# Designing a minibinder against dermatopontin

Dermatopontin is an extracellular matrix protein, and the version targeted here came from snails of the Lymnaeoidea.

Target sequence: MRILCIAFVTLAITSGTLAGNINAFDQPFAFSCPAKKIISYISSVHDNFYEDRRWEIHCRSEGQTSGCVNSDDYVNNFDNPVFFLCPGSKVLTGIESYHHDHYEDRRFKFQCCDVTERIPSNCYTTANMNEWDGKLTMLVPEGQAIVGVFSHHNDFYEDRLFSFRLCTL

Starting design, a 77-residue helical minibinder: QSEESEEKVKELKEKFEEKVKELKEQFADSEQAKRYIESIEEWLEVSLAHSENPIEAFEVALEALEQIYDLFAKEEQ

Modelled complex:
């Protein structure tokens, strides 16, 4: 029992990360993959009380990453679509976002990097990966990478739909 | 029933095509703006193939085209 109490205190210290989500509702986040990794999984859940989404992002090893760039500014205005492509032959490695209560929406920035000696090819765009108010799940197939993010907002749902551009590496 | 929707879709498609032509001309020297326009065209193709609501798809695409002025206006200066 005393050891378990110590373990619970340790769990309490880490409670802010228990869900695997990188943000609390209404809070900003900035996520970047560790060196030598690219984004391999994105999920997001909507909450009708907050009218916002929490995000979970995972990365996998794909080779050396280099030449990383961040978008100069947010790629969308509130309530407007996201139509982002990584520059050149780069792939998605990071996402930054913040929420605004007035708009009940988010703006996004993206980070993209080169993968050494790997050039994206055979690219395609997915259908929407979530329903309104529904869970978003984007599992990047083995040997592929995300090179683009598309999204639009709807005032009735106070939510966004998301789709992605994927390429073979 | 669907004839009124088809007429609206045709109207939106013509508006979209005209706007794309205009923007490709206006932002001809911007690689970022060209990529932005291409991403909208690609997304729209996929959305129309899977969407039950083509009017919404064109309206989103048109809104995204209008956003180009806010996103890339500095490159014109």
């Amino acid at each position: 029992m005393r050891i378990l109490c110590i373990a619970f205190v340790t769990l309490a210290i880490t409670s802010g990360t228990l869900a695997g989500n990188i943000n609390a509702f209404d809070q900003p986040f900035a996520f970047s993959c560790p060196a030598k990794k690219i984004i391999s999984y994105i999920s997001s859940v909507h909450d009708n009380f907050y009218e916002d989404r929490r995000w979970e992002i995972h990365c996998r090893s794909e080779g050396q990453t280099s030449g990383c760039v961040n978008s100069d500014d947010y790629v969308n205005n509130f309530d407007n679509p996201v139509f982002f492509l990584c520059p050149g032959s780069k792939v998605l490695t990071g996402i930054e976002s913040y929420h605004h209560d007035h708009y009940e929406d988010r703006r996004f920035k993206f980070q993209c990097c080169d993968v050494t000696e790997r050039i994206p090819s055979n690219c395609y765009t997915t259908a929407n990966m979530n329903e309104w108010d529904g869970k978003l799940t984007m599992l990047v197939p083995e040997g592929q990478a995300i090179v683009g993010v598309f999204s639009h907002h709807n005032d009735f749902y106070e939510d966004r739909l998301f789709s992605f551009r994927l390429c073979t590496l | 029933q669907s004839e009124e929707s088809e007429e609206k879709v045709k109207e939106l498609k013509e508006k979209f095509e005209e706007k794309v032509k205009e923007l490709k001309e206006q932002f001809a020297d911007s690689e970022q703006a060209k990529r932005y326009i291409e991403s909208i065209e690609e997304w729209l193709e996929v959305s129309l193939a899977h969407s039950e609501n083509p009017i919404e798809a064109f309206e989103v695409a048109l809104e995204a085209l209008e956003q180009i002025y806010d996103l890339f206006a500095k490159e014109e200066q």

The target site comprised strand residues, including Phe83, Leu85, Phe150, His152, Asn154, Ser163 and Arg165, and loop residues, including Asn80, Pro81, Thr125 and Ala127. The binder faced it with helix 2 (interface positions 35 to 50) and helix 3 (positions 56 to 71).

All structures and binding effects were computed, and none was measured. Each round made substitutions in the reference, the best design up to that point.

## Round 1: D70S

In this binder, D70S was predicted to leave binding about the same. Asp70, on helix 3, only grazed target Asn77, and serine made no lasting contact, suggesting that the position mattered little. The starting design remained the reference.

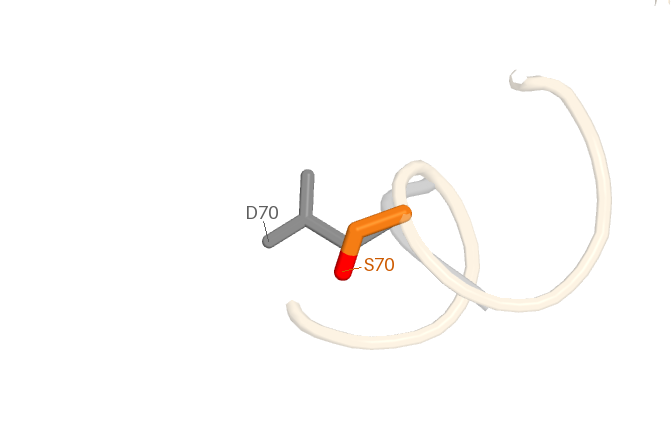
D70S, with the old binder overlaid on the new pose (old side chain gray, new orange); target residues, blue in close-ups, are too distant to appear. Here and below, any dashes link polar atoms that lie close in one sampled model; some don't hold up in repeat predictions, and the text doesn't count them.

## Round 2: S39L, E63Y, Q67I

The forecast for S39L, E63Y and Q67I was little change in binding. Leu39 kept serine's packing against target Leu85 and Phe150 and reached Arg165. Tyr63 and Glu56 gained hydrogen bonds to target Asn80 and Asn154, respectively. However, Ile67 could not reproduce glutamine's hydrogen bond to the target Pro81 backbone, and Tyr36 lost target Phe83. Gains and losses may have cancelled, and the reference stood.

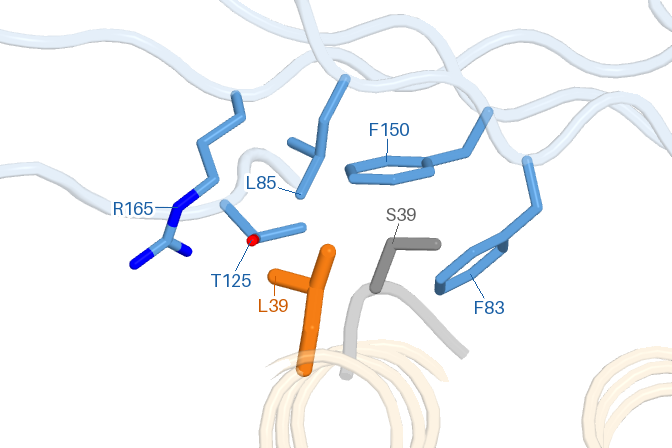
S39L beside target Phe83, Leu85, Phe150 and Arg165.

## Round 3: S39P, A64L, Q67R

Relative to the reference, S39P, A64L and Q67R reduced predicted binding and were discarded. No reliable pose emerged, so explanations are tentative. Proline may have distorted helix 2 beside target Leu85, or leucine may have crowded target Phe83, where Ala64 had rested.

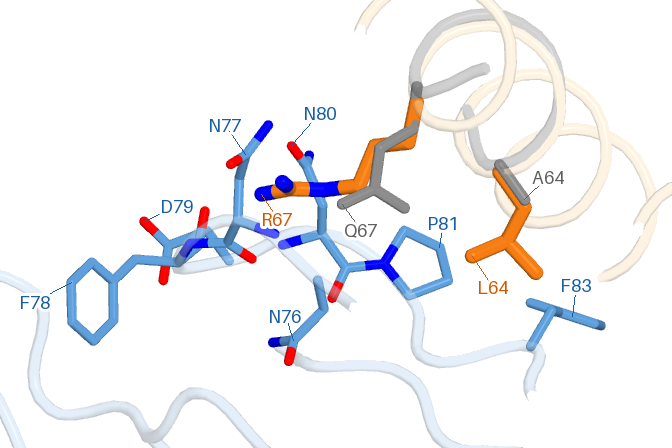
Q67R and A64L overlaid on the reference pose, near target Asn80, Pro81 and Phe83.

## Round 4: S39D, V60L, L71A

The S39D, V60L, L71A variant's modelled grip was looser than before, and it was dropped. Its placement was uncertain. Aspartate could have brought an unfavorable charge against target Leu85 and Phe150, while leucine might not have fitted Val60's space among target Pro81, Phe83 and His152. Leu71 had only brushed target Val75.

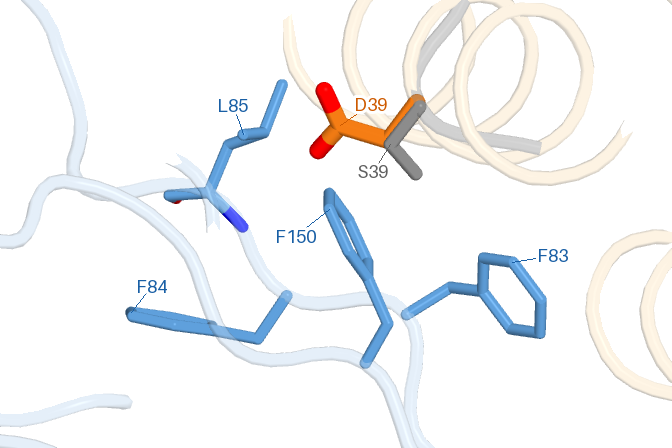
S39D overlaid on the reference pose, near target Phe83, Leu85 and Phe150.

## Round 5: V60I, Q67T, D70T

With V60I, Q67T and D70T, engagement was expected to be impaired, so the reference stayed. The complex could not be modelled with confidence. Isoleucine added bulk near target His152, and both threonines were less suited to a helix than their predecessors, but no single cause was isolated.

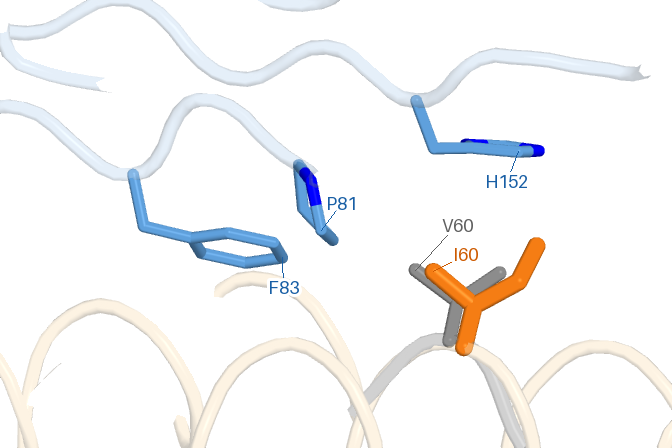
V60I overlaid on the reference pose, near target Pro81, Phe83 and His152.

## Round 6: R35Y

In this binder, R35Y greatly boosted predicted binding and became the reference. Both residues packed against target Leu85, but an aromatic ring plausibly covered that hydrophobic side chain better than a flexible, charged arginine.

Other contacts shifted too. Glu42 gained a hydrogen bond to the target Thr125 backbone, Glu56 gained one to target Asn154, and Trp43 reached target His152. Tyr36 and Ser39 lost their packing against target Phe83 and Phe150, respectively.

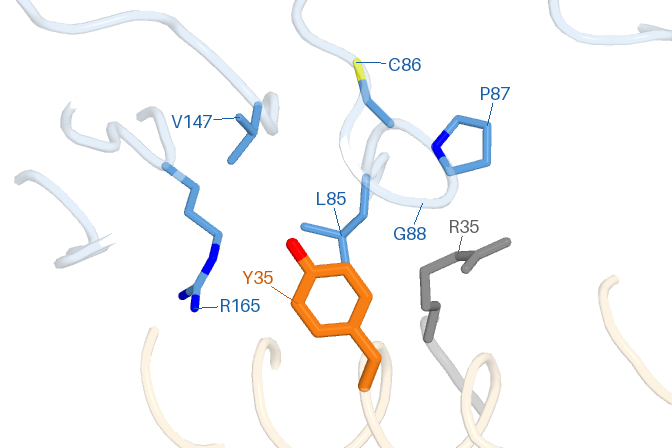
R35Y beside target Leu85, Pro87, Val147 and Arg165.

## Round 7: Y36K

The verdict on Y36K was likely worse binding, and it was not kept. Tyr36 had packed against target Leu85 and hydrogen-bonded to its backbone, whereas lysine merely skimmed Phe83 and Leu85. Tyrosine apparently suited this strand by offering both a ring for the side chain and a polar group for the backbone.

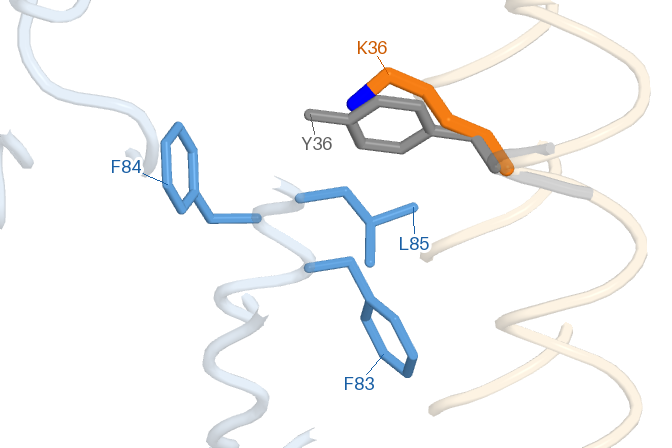
Y36K beside target Phe83, Phe84 and Leu85.

## Round 8: Y35F

Compared with the reference, Y35F sharply reduced predicted binding, so Tyr35 stayed. Phenylalanine still packed against target Leu85, although Trp43 lost target His152. A ring alone was evidently insufficient. The missing hydroxyl seemed important, but it had shown no hydrogen bond to the target, and the contacts did not explain so large a loss.

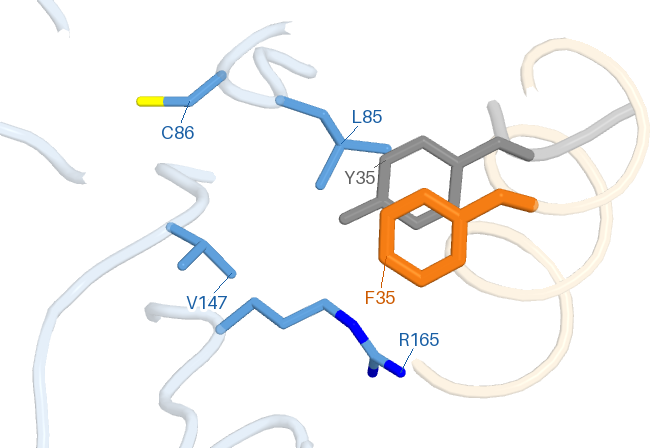
Y35F beside target Leu85, Val147 and Arg165.

## Round 9: Y35N, E42L, E56S

The Y35N, E42L, E56S variant's computed grip was far looser, with no dependable pose, and it was set aside. It lacked the ring over target Leu85, the carboxylate that had bound target Thr125 and Arg165, and the glutamate that had reached target His152 and Asn154. Any of these losses could have contributed.

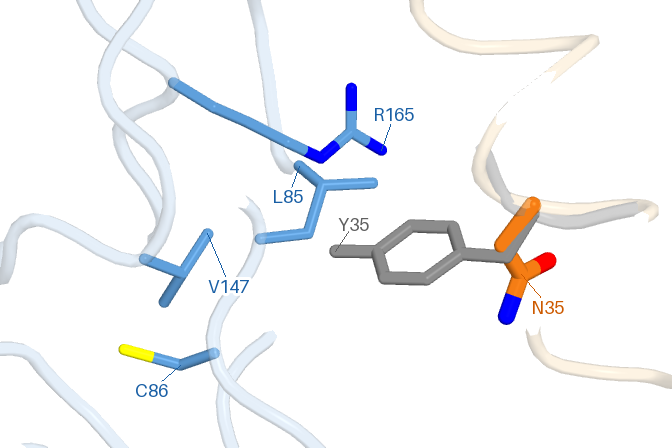
Y35N overlaid on the reference pose, near target Leu85, Val147 and Arg165.

## Round 10: Y36V, S39L, E56Y

With Y36V, S39L and E56Y, engagement was expected to be severely impaired, and the reference held. No convincing pose was found. Valine could not supply Tyr36's hydrogen bond to target Leu85, and Tyr56 may have been too bulky beside target His152 and Asn154. Leu39 had been tolerated in round 2, albeit in a different background.

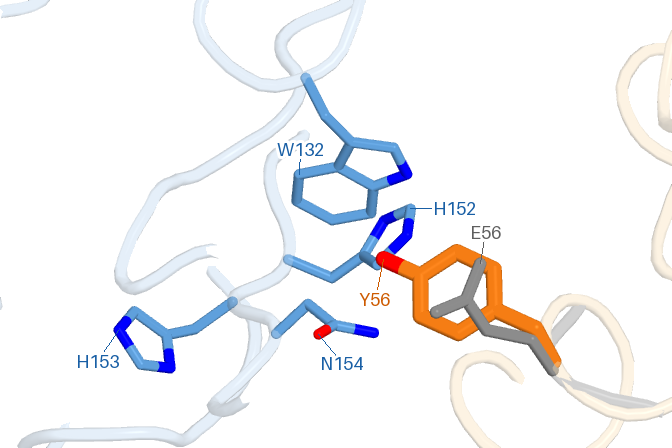
E56Y overlaid on the reference pose, near target Trp132, His152 and Asn154.

## Round 11: Y36H, I40L, V46A

In this binder, Y36H, I40L and V46A greatly reduced predicted binding and were discarded. His36 packed against target Leu85 without the backbone hydrogen bond. Leu40 preserved packing against target Phe83, which Ile68 also reached. Ala46 gave up valine's packing against target Thr125 and Ala127, and Glu42 lost its hold on Thr125. Helix 2 thus appeared to loosen at two places.

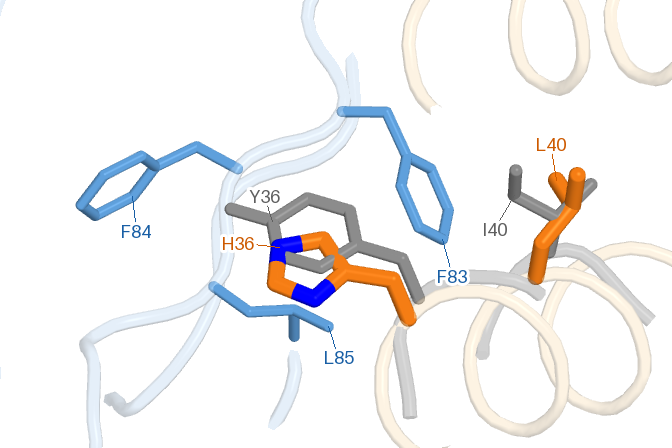
Y36H and I40L beside target Phe83, Phe84 and Leu85.

## Round 12: S39N, F58Y, A64V

The forecast for S39N, F58Y and A64V was better binding, and all three entered the reference. Ser39 had packed only against target Leu85; asparagine added Phe83 and Arg165, hydrogen-bonding to the latter. Its neutral amide plausibly suited this boundary between hydrophobic and charged surfaces.

Val64 extended alanine's packing from target Phe83 to Pro81, while neither residue at position 58 made a lasting target contact. Tyr36 regained target Phe83, although Trp43, Val46 and Val60 lost target His152, Thr125 and Pro81, respectively. No substitution could be credited individually.

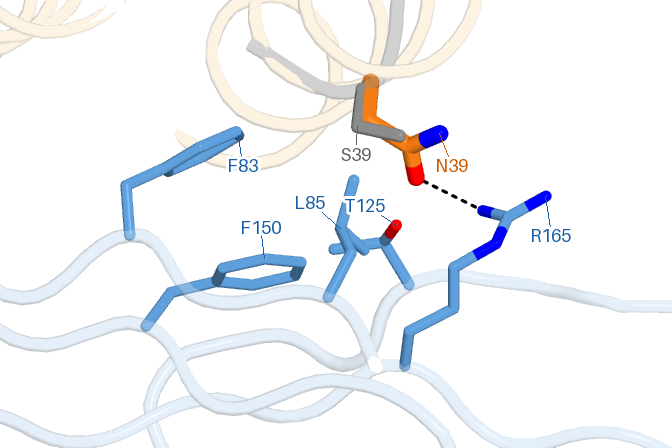
S39N beside target Phe83, Leu85, Phe150 and Arg165.

## Round 13: I40V, E42P, Q67V

Relative to the new reference, I40V, E42P and Q67V reduced predicted binding and were dropped. Val40 still packed against target Phe83, but Pro42 lost the hydrogen bonds to target Thr125 and the salt bridge to Arg165, and may have strained helix 2. Val67 scarcely reached target Pro81, and Asn39 lost its packing against Arg165. New packing by Trp43 on target Thr125 and Ile68 on target Phe83 apparently did not compensate.

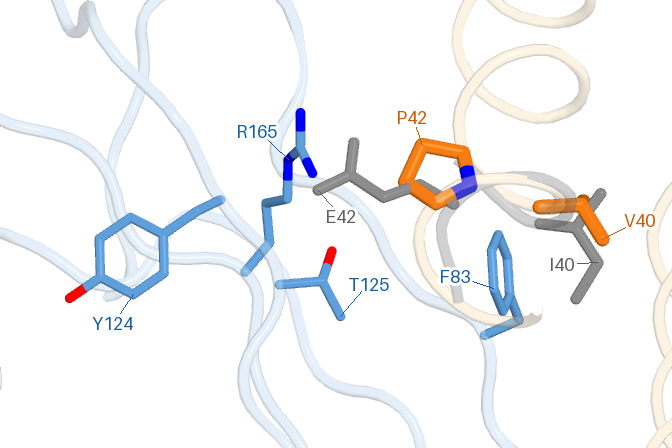
E42P and I40V among target Phe83, Tyr124, Thr125 and Arg165.

## Round 14: E42H

The E42H variant's modelled grip was far looser than before, so Glu42 stayed. Glutamate had hydrogen-bonded to target Thr125, including its backbone, and formed a salt bridge with Arg165. Histidine, lacking the negative charge, only brushed both. This single substitution pointed to the carboxylate as an anchor.

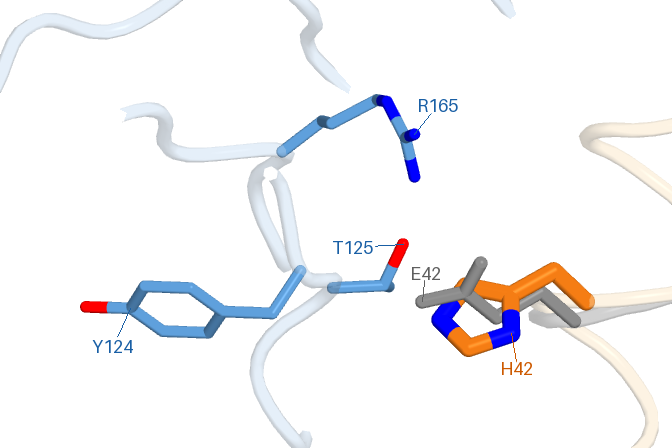
E42H beside target Tyr124, Thr125 and Arg165.

## Round 15: Y35N, Y36S, V60I

With Y35N, Y36S and V60I, engagement was expected to be severely impaired, and the reference stood. The pose was unresolved. Replacing both tyrosines with small polar residues probably uncovered target Leu85, consistent with rounds 7 and 8, although Ile60 near target His152 could also have contributed.

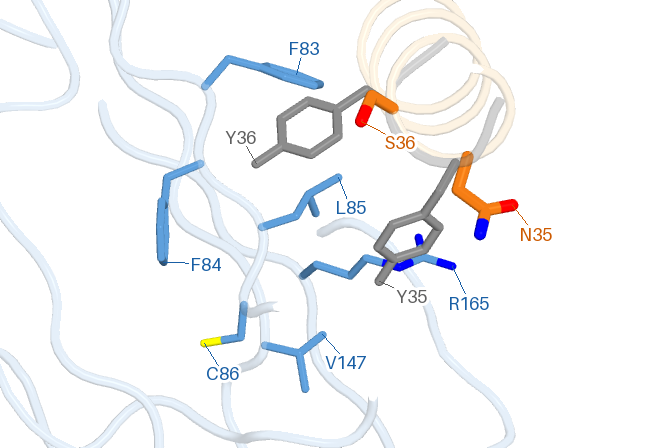
Y36S and Y35N overlaid on the reference pose, near target Phe83, Leu85 and Val147.

## Round 16: N39Q, W43T, E63V

In this binder, N39Q, W43T and E63V greatly reduced predicted binding, gave no reliable pose and were not kept. Threonine was probably too small to replace Trp43, which had packed against target Phe83 and Phe150 and hydrogen-bonded to Ser163. Valine could not make Glu63's hydrogen bond to target Asn80, and the longer Gln39 may have misplaced its amide near target Arg165.

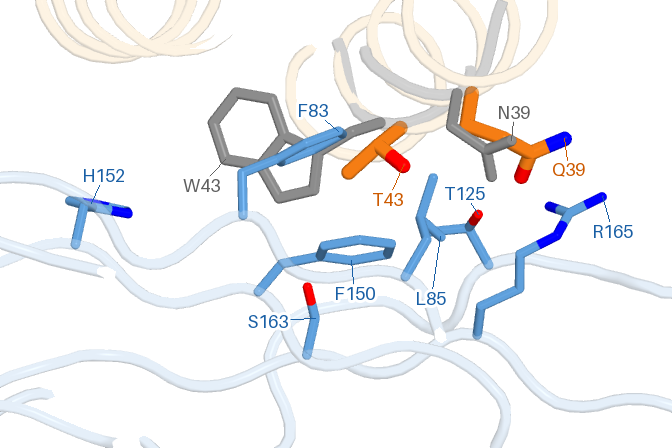
N39Q and W43T overlaid on the reference pose, near target Phe83, Phe150, Ser163 and Arg165.

## Round 17: Q67N

The verdict on Q67N was likely little change in binding, and the reference was retained. The shorter asparagine lost glutamine's hydrogen bond to the target Pro81 backbone and most of its packing there. As round 2 had suggested, this contact appeared dispensable.

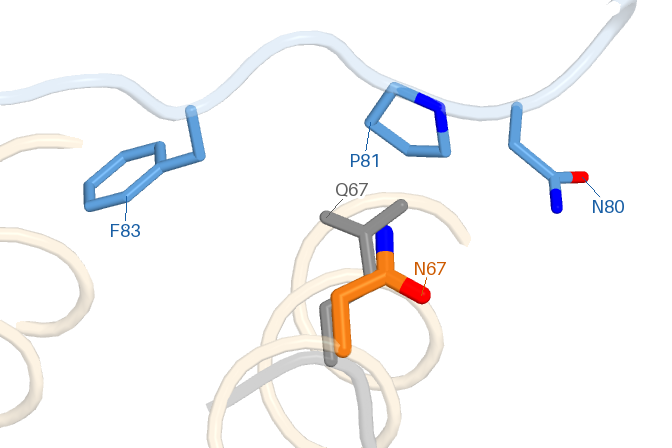
Q67N beside target Asn80, Pro81 and Phe83.

## The resulting design

The best design came from round 12 and carried R35Y, S39N, F58Y and A64V. Its interface was modelled with confidence, and its predicted binding was far better than the starting design's.

Final sequence: QSEESEEKVKELKEKFEEKVKELKEQFADSEQAKYYIENIEEWLEVSLAHSENPIEAYEVALEVLEQIYDLFAKEEQ

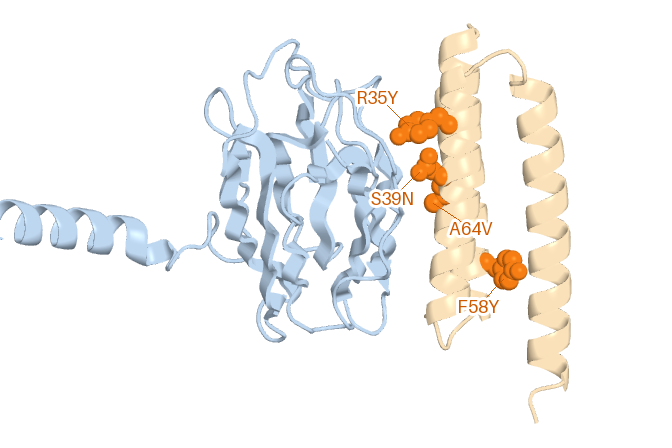
The final complex, with the target pale blue, the binder pale orange and side chains that differ from the start as orange spheres.

## What the target wants from a binder

The predictions favored hydrophobic cover for target Phe83 and Leu85, bordered by polar bonds. Single substitutions gave the clearest evidence: tyrosine at binder positions 35 and 36 against Leu85, and glutamate at 42 for Thr125 and Arg165.

Less directly, they supported a neutral amide at binder position 39, an aliphatic residue at 40, tryptophan at 43 and valine at 64 around target Phe83. Valines at 46 and 60 and glutamates at 56 and 63 completed the rim, though none was tested alone. Positions 67 and 70 tolerated smaller polar residues.

The predictions argued against replacing either tyrosine, even with phenylalanine at 35, or removing the carboxylate at 42. Proline in helix 2, larger residues at 60 and a small residue at 43 also warranted caution, though each appeared only alongside other substitutions.